# Side-chain replacements at a nanobody interface with an Alteromonadales integrase-family protein

The surface covered by the nanobody had two adjoining parts: a helical face that mixed aliphatic and polar side chains, and a largely hydrophobic stretch of β-strands. It belonged to an integrase DNA-binding domain-containing protein from Alteromonadales.

Target sequence: MGLTSSQLQKLLNKIHDKPFELSDRDSLGVRVSAKGKVAWQYRFRINKKSDRVTLGYYPDITIADARLKVPLLRGSVRQIMAEN

Starting nanobody sequence: QVQLVESGGGLVQAGGSLRLSCAASGLSFSLYSMAWFRRAPGKEREFVAAIEIFSGDTYYADSVKGRFTISRDHAKNTVSLQMNSLRPEDTAVYYCAARNFYSSGDVYRADGYKYWGQGTRVTVSA

Numbering ran sequentially along each chain and followed no antibody scheme. The target's helical face extended from K69 to E83, and its strands contributed F44, I46, D51, V53, T54 and L55. Each mutant was built on the current lead, the best design up to that point, and compared with it. All structures and binding effects were computed, and none was tested experimentally.

## CDR1 and CDR3 along the target helix

The L31→A mutant ranked far worse than the starting design. In CDR1, L31 had rested against target L73, S76 and I80 while its backbone hydrogen-bonded to S76. With alanine, no reliable binding mode emerged, probably because a methyl group was too short to cover this hydrophobic patch.

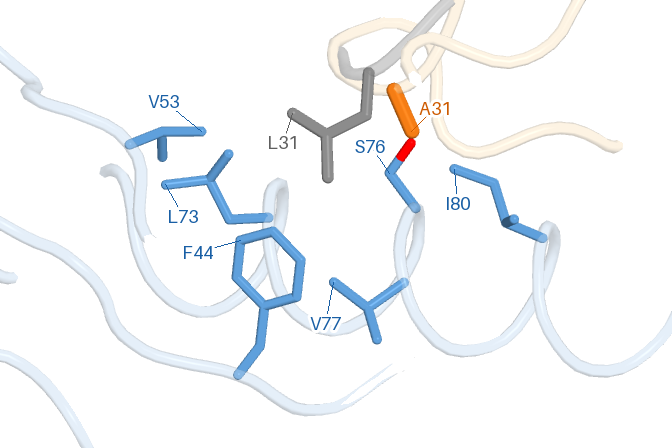
L31→A overlaid on the lead's pose near target L73, S76 and I80, with the old side chain gray, the new one orange and target residues blue. Each close-up shows one of several predicted models, with close polar atoms joined by dashes; the text goes by what most predictions agree on, which may be fewer bonds.

G26→A + S28→Y was predicted to bind much more weakly. The backbone of binder G26 had hydrogen-bonded to target Q79, and binder S28 had sat against target G75 and S76, bonding to the backbone of L72 and S76. The mutant could not be placed with confidence. Tyrosine may have been too bulky so close to the helix, although the two effects were not separated.

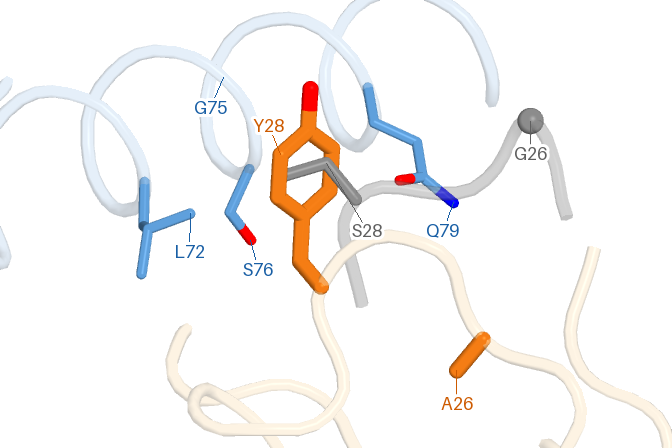
G26→A + S28→Y beside target L72, G75, S76 and Q79.

In CDR3, K114→D was predicted to be very harmful. The lysine had lain against target E83, and the mutant had no dependable pose. Swapping a positive charge for a negative one beside that glutamate plausibly turned attraction into repulsion.

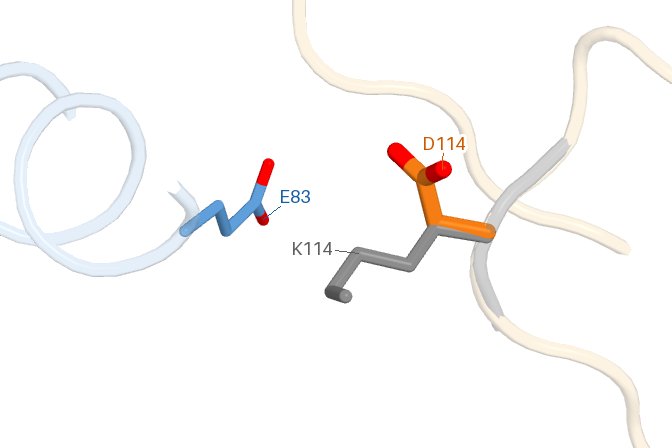
K114→D overlaid on the lead's pose next to target E83.

S30→Y + L31→Y underperformed severely in silico. Binder S30 had only grazed target L72, L73 and S76, whereas binder L31 had been well seated on the helix. The mutant's placement was uncertain. Adjacent aromatic rings may have crowded the loop, but neither could be blamed individually.

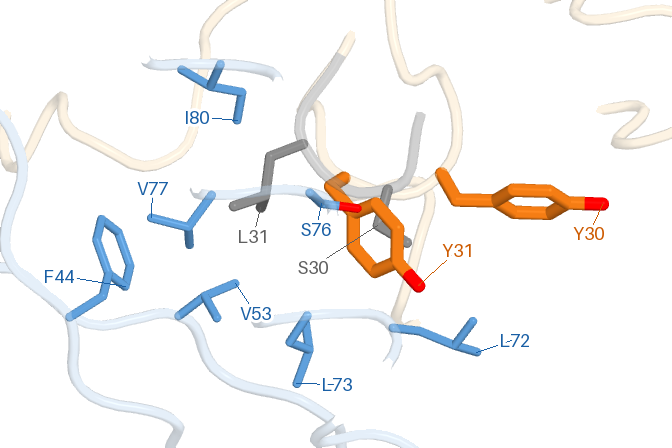
S30→Y + L31→Y with target L72, L73, S76 and I80.

With S30→N alone, the modelled interface deteriorated sharply. No convincing complex was obtained, which the serine's marginal contacts did not readily explain. One possibility was that a larger polar group fitted poorly beside target L72 and L73.

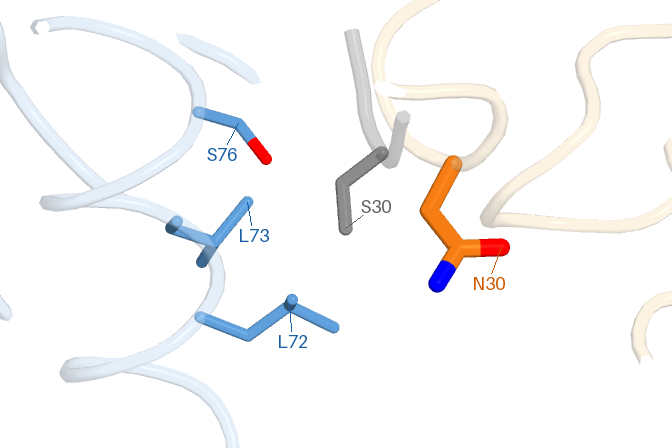
S30→N near target L72, L73 and S76.

The double mutant G26→L + K114→R ranked far below the current lead. The original residues had met target Q79 and E83, respectively, and the new ones could not be reliably located. Arginine preserved the charge, so its different shape, the loss of glycine's backbone freedom, or both might have been responsible.

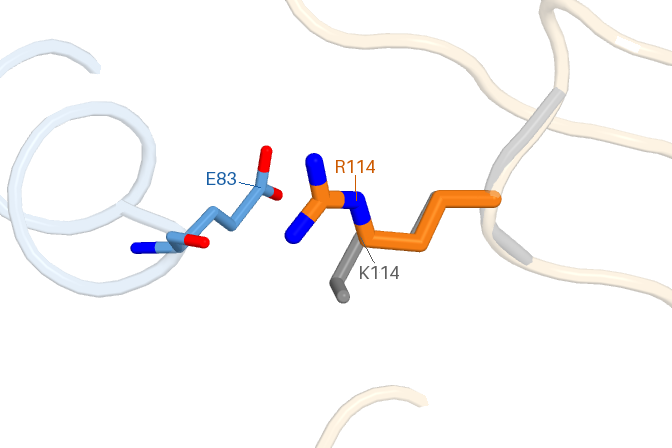
The K114→R replacement overlaid on the lead's pose beside target E83.

For F29→N, much weaker binding was predicted. Binder F29 had made only glancing contact with target S76, so direct contacts did not account for the absence of a settled pose. The ring may instead have supported the conformation of CDR1 from within the nanobody.

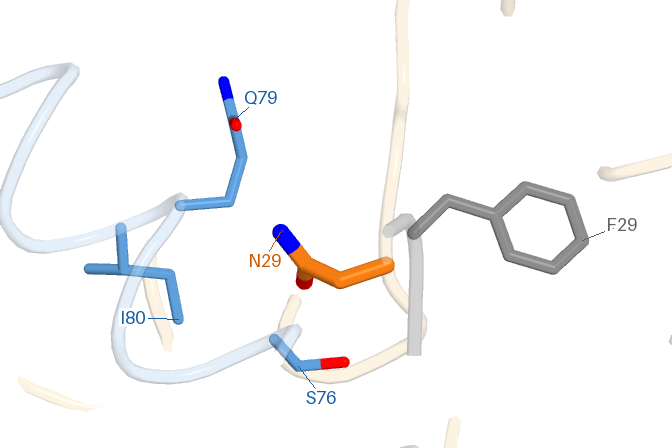
F29→N with target S76, Q79 and I80.

S28→T underperformed by a wide margin in silico. The serine had nestled against target G75 and S76 with its hydroxyl bonded to the helix backbone, and the mutant gave no trustworthy pose. Because threonine retained a hydroxyl, the result suggested that even an added methyl group was hard to accommodate there.

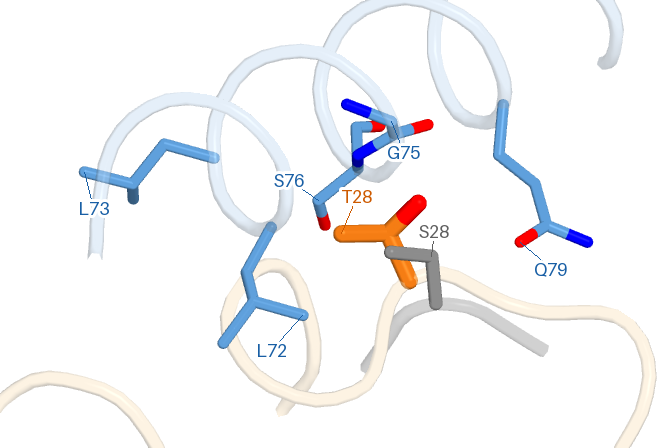
S28→T overlaid on the lead's pose near target L72, G75, S76 and Q79.

After L31→F, the modelled interface deteriorated greatly. Leucine's fit against target L73, S76 and I80 gave way to an ill-defined arrangement. Taken with the alanine mutant, this implied that hydrophobicity was insufficient and that the site also selected for size and shape.

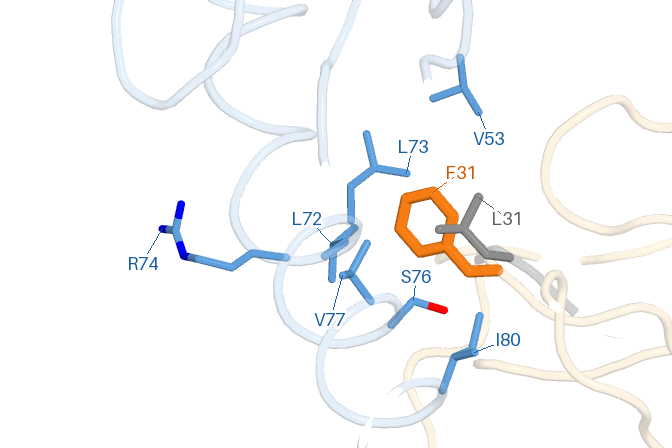
L31→F overlaid on the lead's pose among target V53, L73, S76 and I80.

K114→N also ranked far worse, leaving the starting design as the current lead. Lysine had reached target E83, whereas the asparagine mutant could not be positioned reliably. Since asparagine was neutral, repulsion could not explain every loss at this position, and lysine's length or positive charge probably mattered in itself.

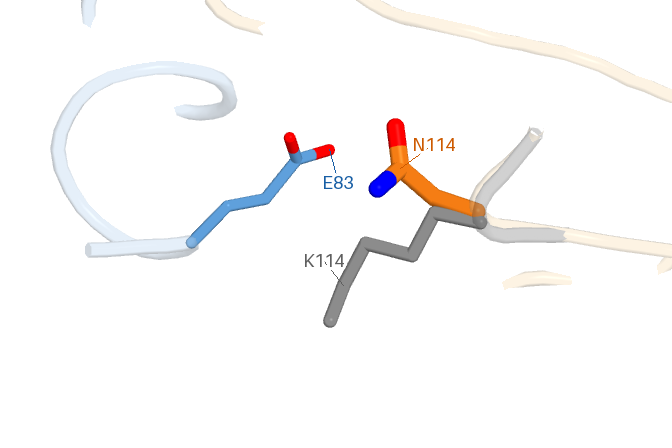
K114→N overlaid on the lead's pose alongside target E83.

S30→I was predicted to bind more tightly, and this mutant became the current lead. Where serine had scarcely reached the helix, isoleucine packed against target L72 and L73, and the added hydrophobic contact was a likely source of the gain. Elsewhere, the backbones of binder G26 and S28 lost their hydrogen bonds to target Q79, and S28 lost its bond to the backbone of target S76. Binder Y115 gained a hydrogen bond to Q79.

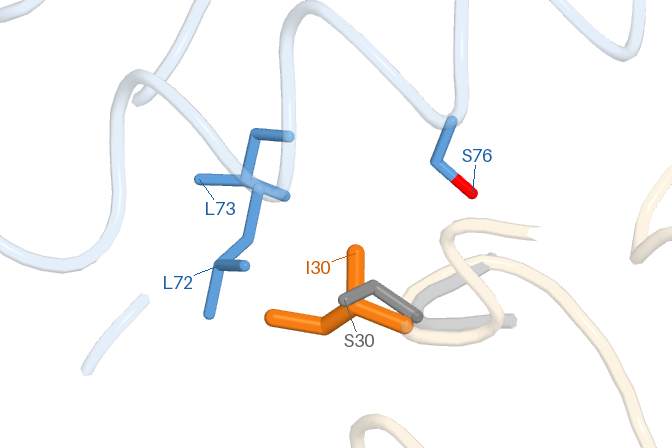
S30→I beside target L72, L73 and S76.

## The target strands and the adjoining helix

F54→L, in CDR2, outperformed the current lead in silico and was carried forward with I30. Leucine contacted target V53 and L55, as phenylalanine had done in the lead. The differences lay elsewhere: binder L31 now reached target V53, and binder F101 met target F44 and I80. The smaller side chain may have allowed neighboring loops to settle closer to the target.

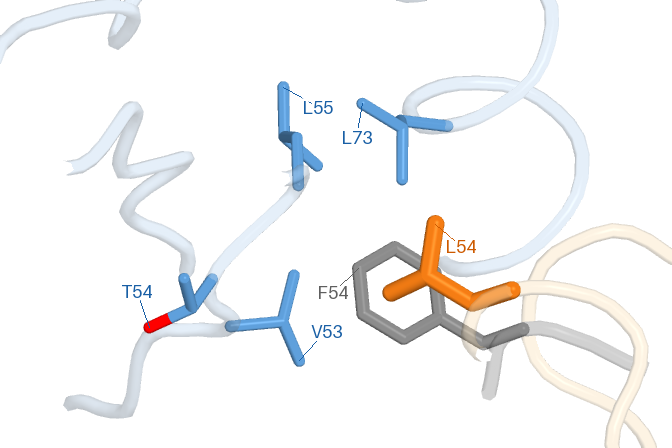
Binder F54→L with target V53, T54, L55 and L73.

F29→Y was predicted to be harmless, ranking about level with the current lead, and was not retained. Tyrosine, like phenylalanine, merely brushed target S76. Tolerance of another aromatic residue, in contrast to asparagine, was consistent with a ring at this position supporting the loop.

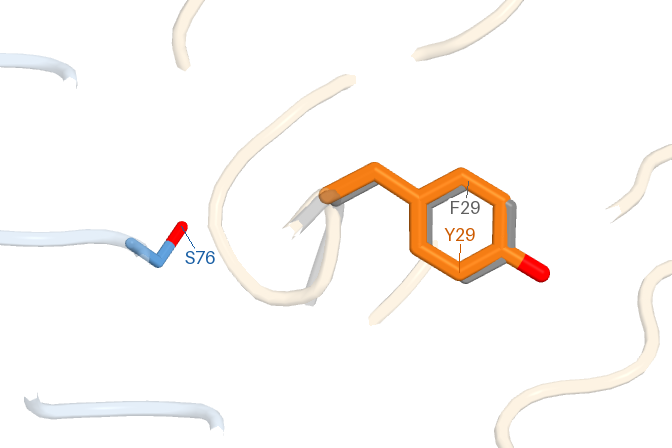
F29→Y near target S76.

The CDR3 replacement N100→Y ranked far worse. Asparagine had touched target I80 and hydrogen-bonded to E83, whereas tyrosine lay against target I46 and I80 without that bond. Binder F101 lost its contacts with target F44 and I80, and binder Y102 traded packing on target I46 for packing on D51 and V53. The new contacts apparently did not compensate for the missing hydrogen bond and the disturbed loop.

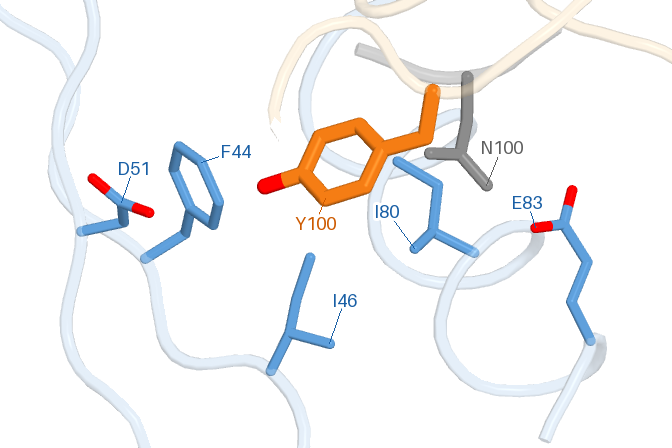
N100→Y among target F44, I46, D51, I80 and E83.

S28→T + L31→A was predicted to be strongly harmful. In the current lead, binder S28 had bonded to the backbone of target L72, and binder L31 had bridged target V53 on the strand and L73, S76 and I80 on the helix. No credible pose was found for the mutant. Each replacement had already fared badly alone, and the presence of binder I30 and L54 did not rescue the pair.

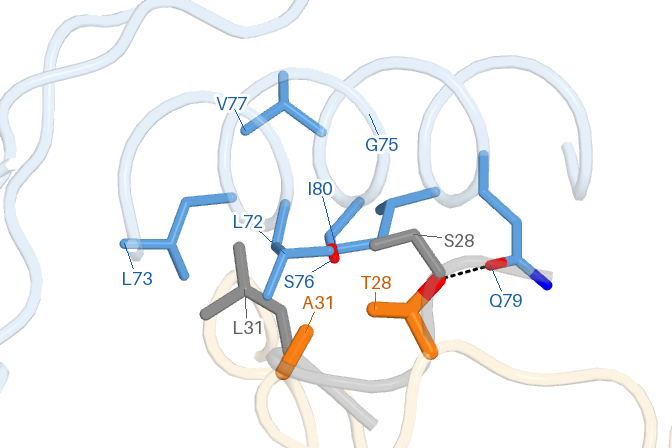
S28→T + L31→A with target L72, L73, G75, S76 and I80.

With N100→Y + F101→Y, the modelled interface deteriorated markedly. Binder Y100 again contacted target I46 and I80 and lacked the hydrogen bond to E83. Binder Y101 lay against target V53, where phenylalanine had met F44 and I80, and binder Y102 lost both its packing on target I46 and I80 and its hydrogen bond to D51. Because N100→Y had been very unfavorable alone, the contribution of F101→Y remained unclear.

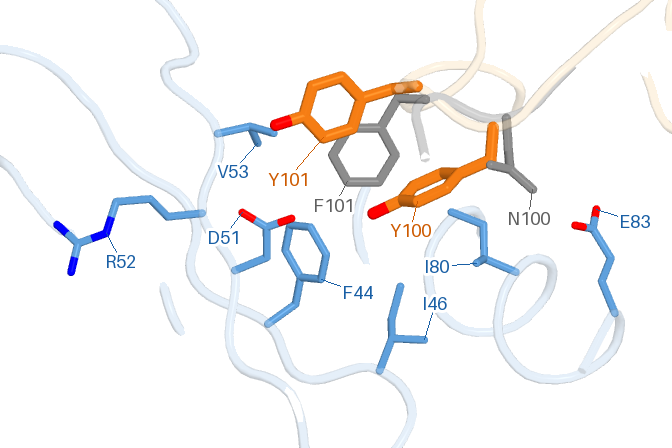
N100→Y + F101→Y near target F44, I46, D51, V53, I80 and E83.

The single mutant L31→Y was predicted to bind far more weakly. Leucine had occupied the junction of target V53, L73, S76 and I80, and tyrosine left the complex without a well-defined geometry. As with phenylalanine, a rigid ring was probably too large for that space.

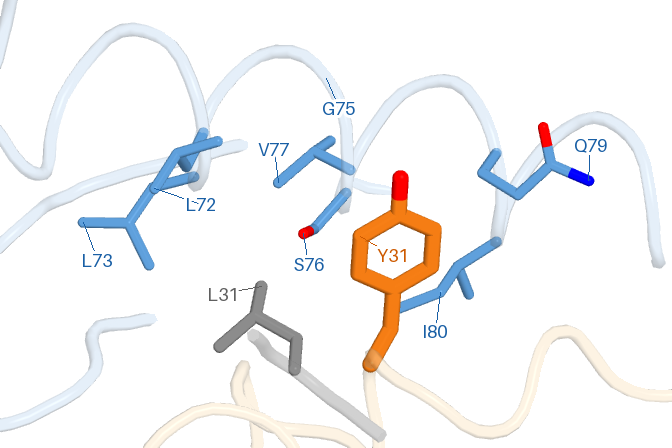
L31→Y beside target L73, S76, V77 and I80.

F101→I + Y115→H ranked better, and both replacements entered the current lead. Binder I101 only skimmed target F44 and I80, against which phenylalanine had packed. Binder H115 kept the tyrosine's packing and hydrogen bond with target E83 but lacked its bond to Q79. These diminished contacts did not explain the improvement, and neither replacement could be credited separately.

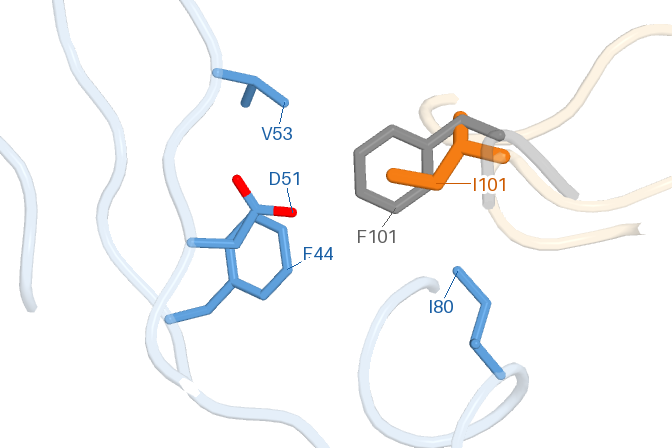
The F101→I replacement with target F44, D51, V53 and I80.

Y32→D + Y102→S underperformed heavily in silico and was not kept. Binder Y32 had covered target Q79, I80 and E83 and hydrogen-bonded to E83, while binder Y102 had covered target F44, I46 and I80 and bonded to D51. The mutant yielded no reliable complex. Loss of aromatic surface and a new negative charge near E83 were both plausible causes, but their shares were unresolved.

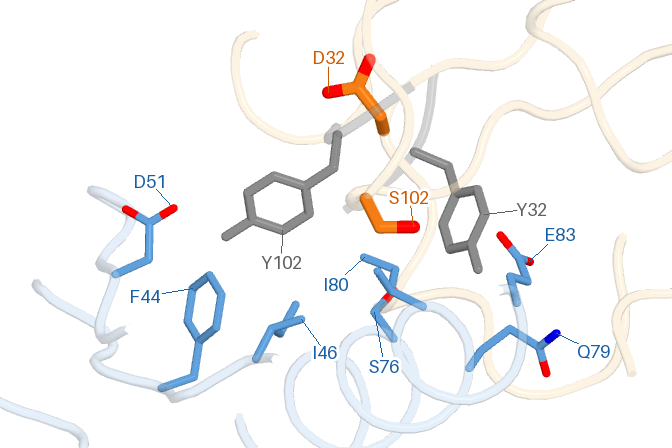
Y32→D + Y102→S overlaid on the lead's pose near target F44, I46, D51, Q79, I80 and E83.

## The interface as a whole

The best design overall carried S30→I + F54→L + F101→I + Y115→H. It ranked far better than the starting nanobody, and its interface was predicted with confidence.

Final nanobody sequence: QVQLVESGGGLVQAGGSLRLSCAASGLSFILYSMAWFRRAPGKEREFVAAIEILSGDTYYADSVKGRFTISRDHAKNTVSLQMNSLRPEDTAVYYCAARNIYSSGDVYRADGYKHWGQGTRVTVSA

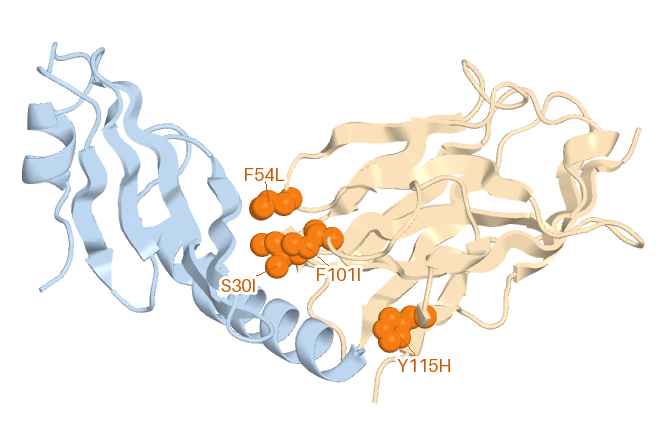
The whole final complex, with the target pale blue, the binder pale orange and the side chains that differed from the start as orange spheres.

Along the target helix, the predictions favored a closely fitted CDR1. A small serine at binder position 28 hydrogen-bonded to the backbone of target L72, a branched hydrophobic residue at 30 covered target K69, L72 and L73, and leucine at 31 filled the junction of helix and strand. Position 29 appeared to need an aromatic ring despite making little contact.

Around target E83, the favored design offered hydrogen-bond donors: binder Y32, N100 and H115, together with K114, which bonded to the glutamate's backbone. On the strands, leucine was preferred to phenylalanine at binder position 54, against target V53 and L55. Binder Y102 combined aromatic packing on target F44, I46 and I80 with a hydrogen bond to D51, although neither it nor Y32 was varied alone.

The predictions disfavored threonine at binder position 28, asparagine at 29 or 30, alanine or aromatic rings at 31, tyrosine at 100, and short acidic or neutral side chains at 114. Overall, they favored medium-sized aliphatic residues against the target's leucines and V53, with polar partners preserved for the helix backbone and the acidic residues.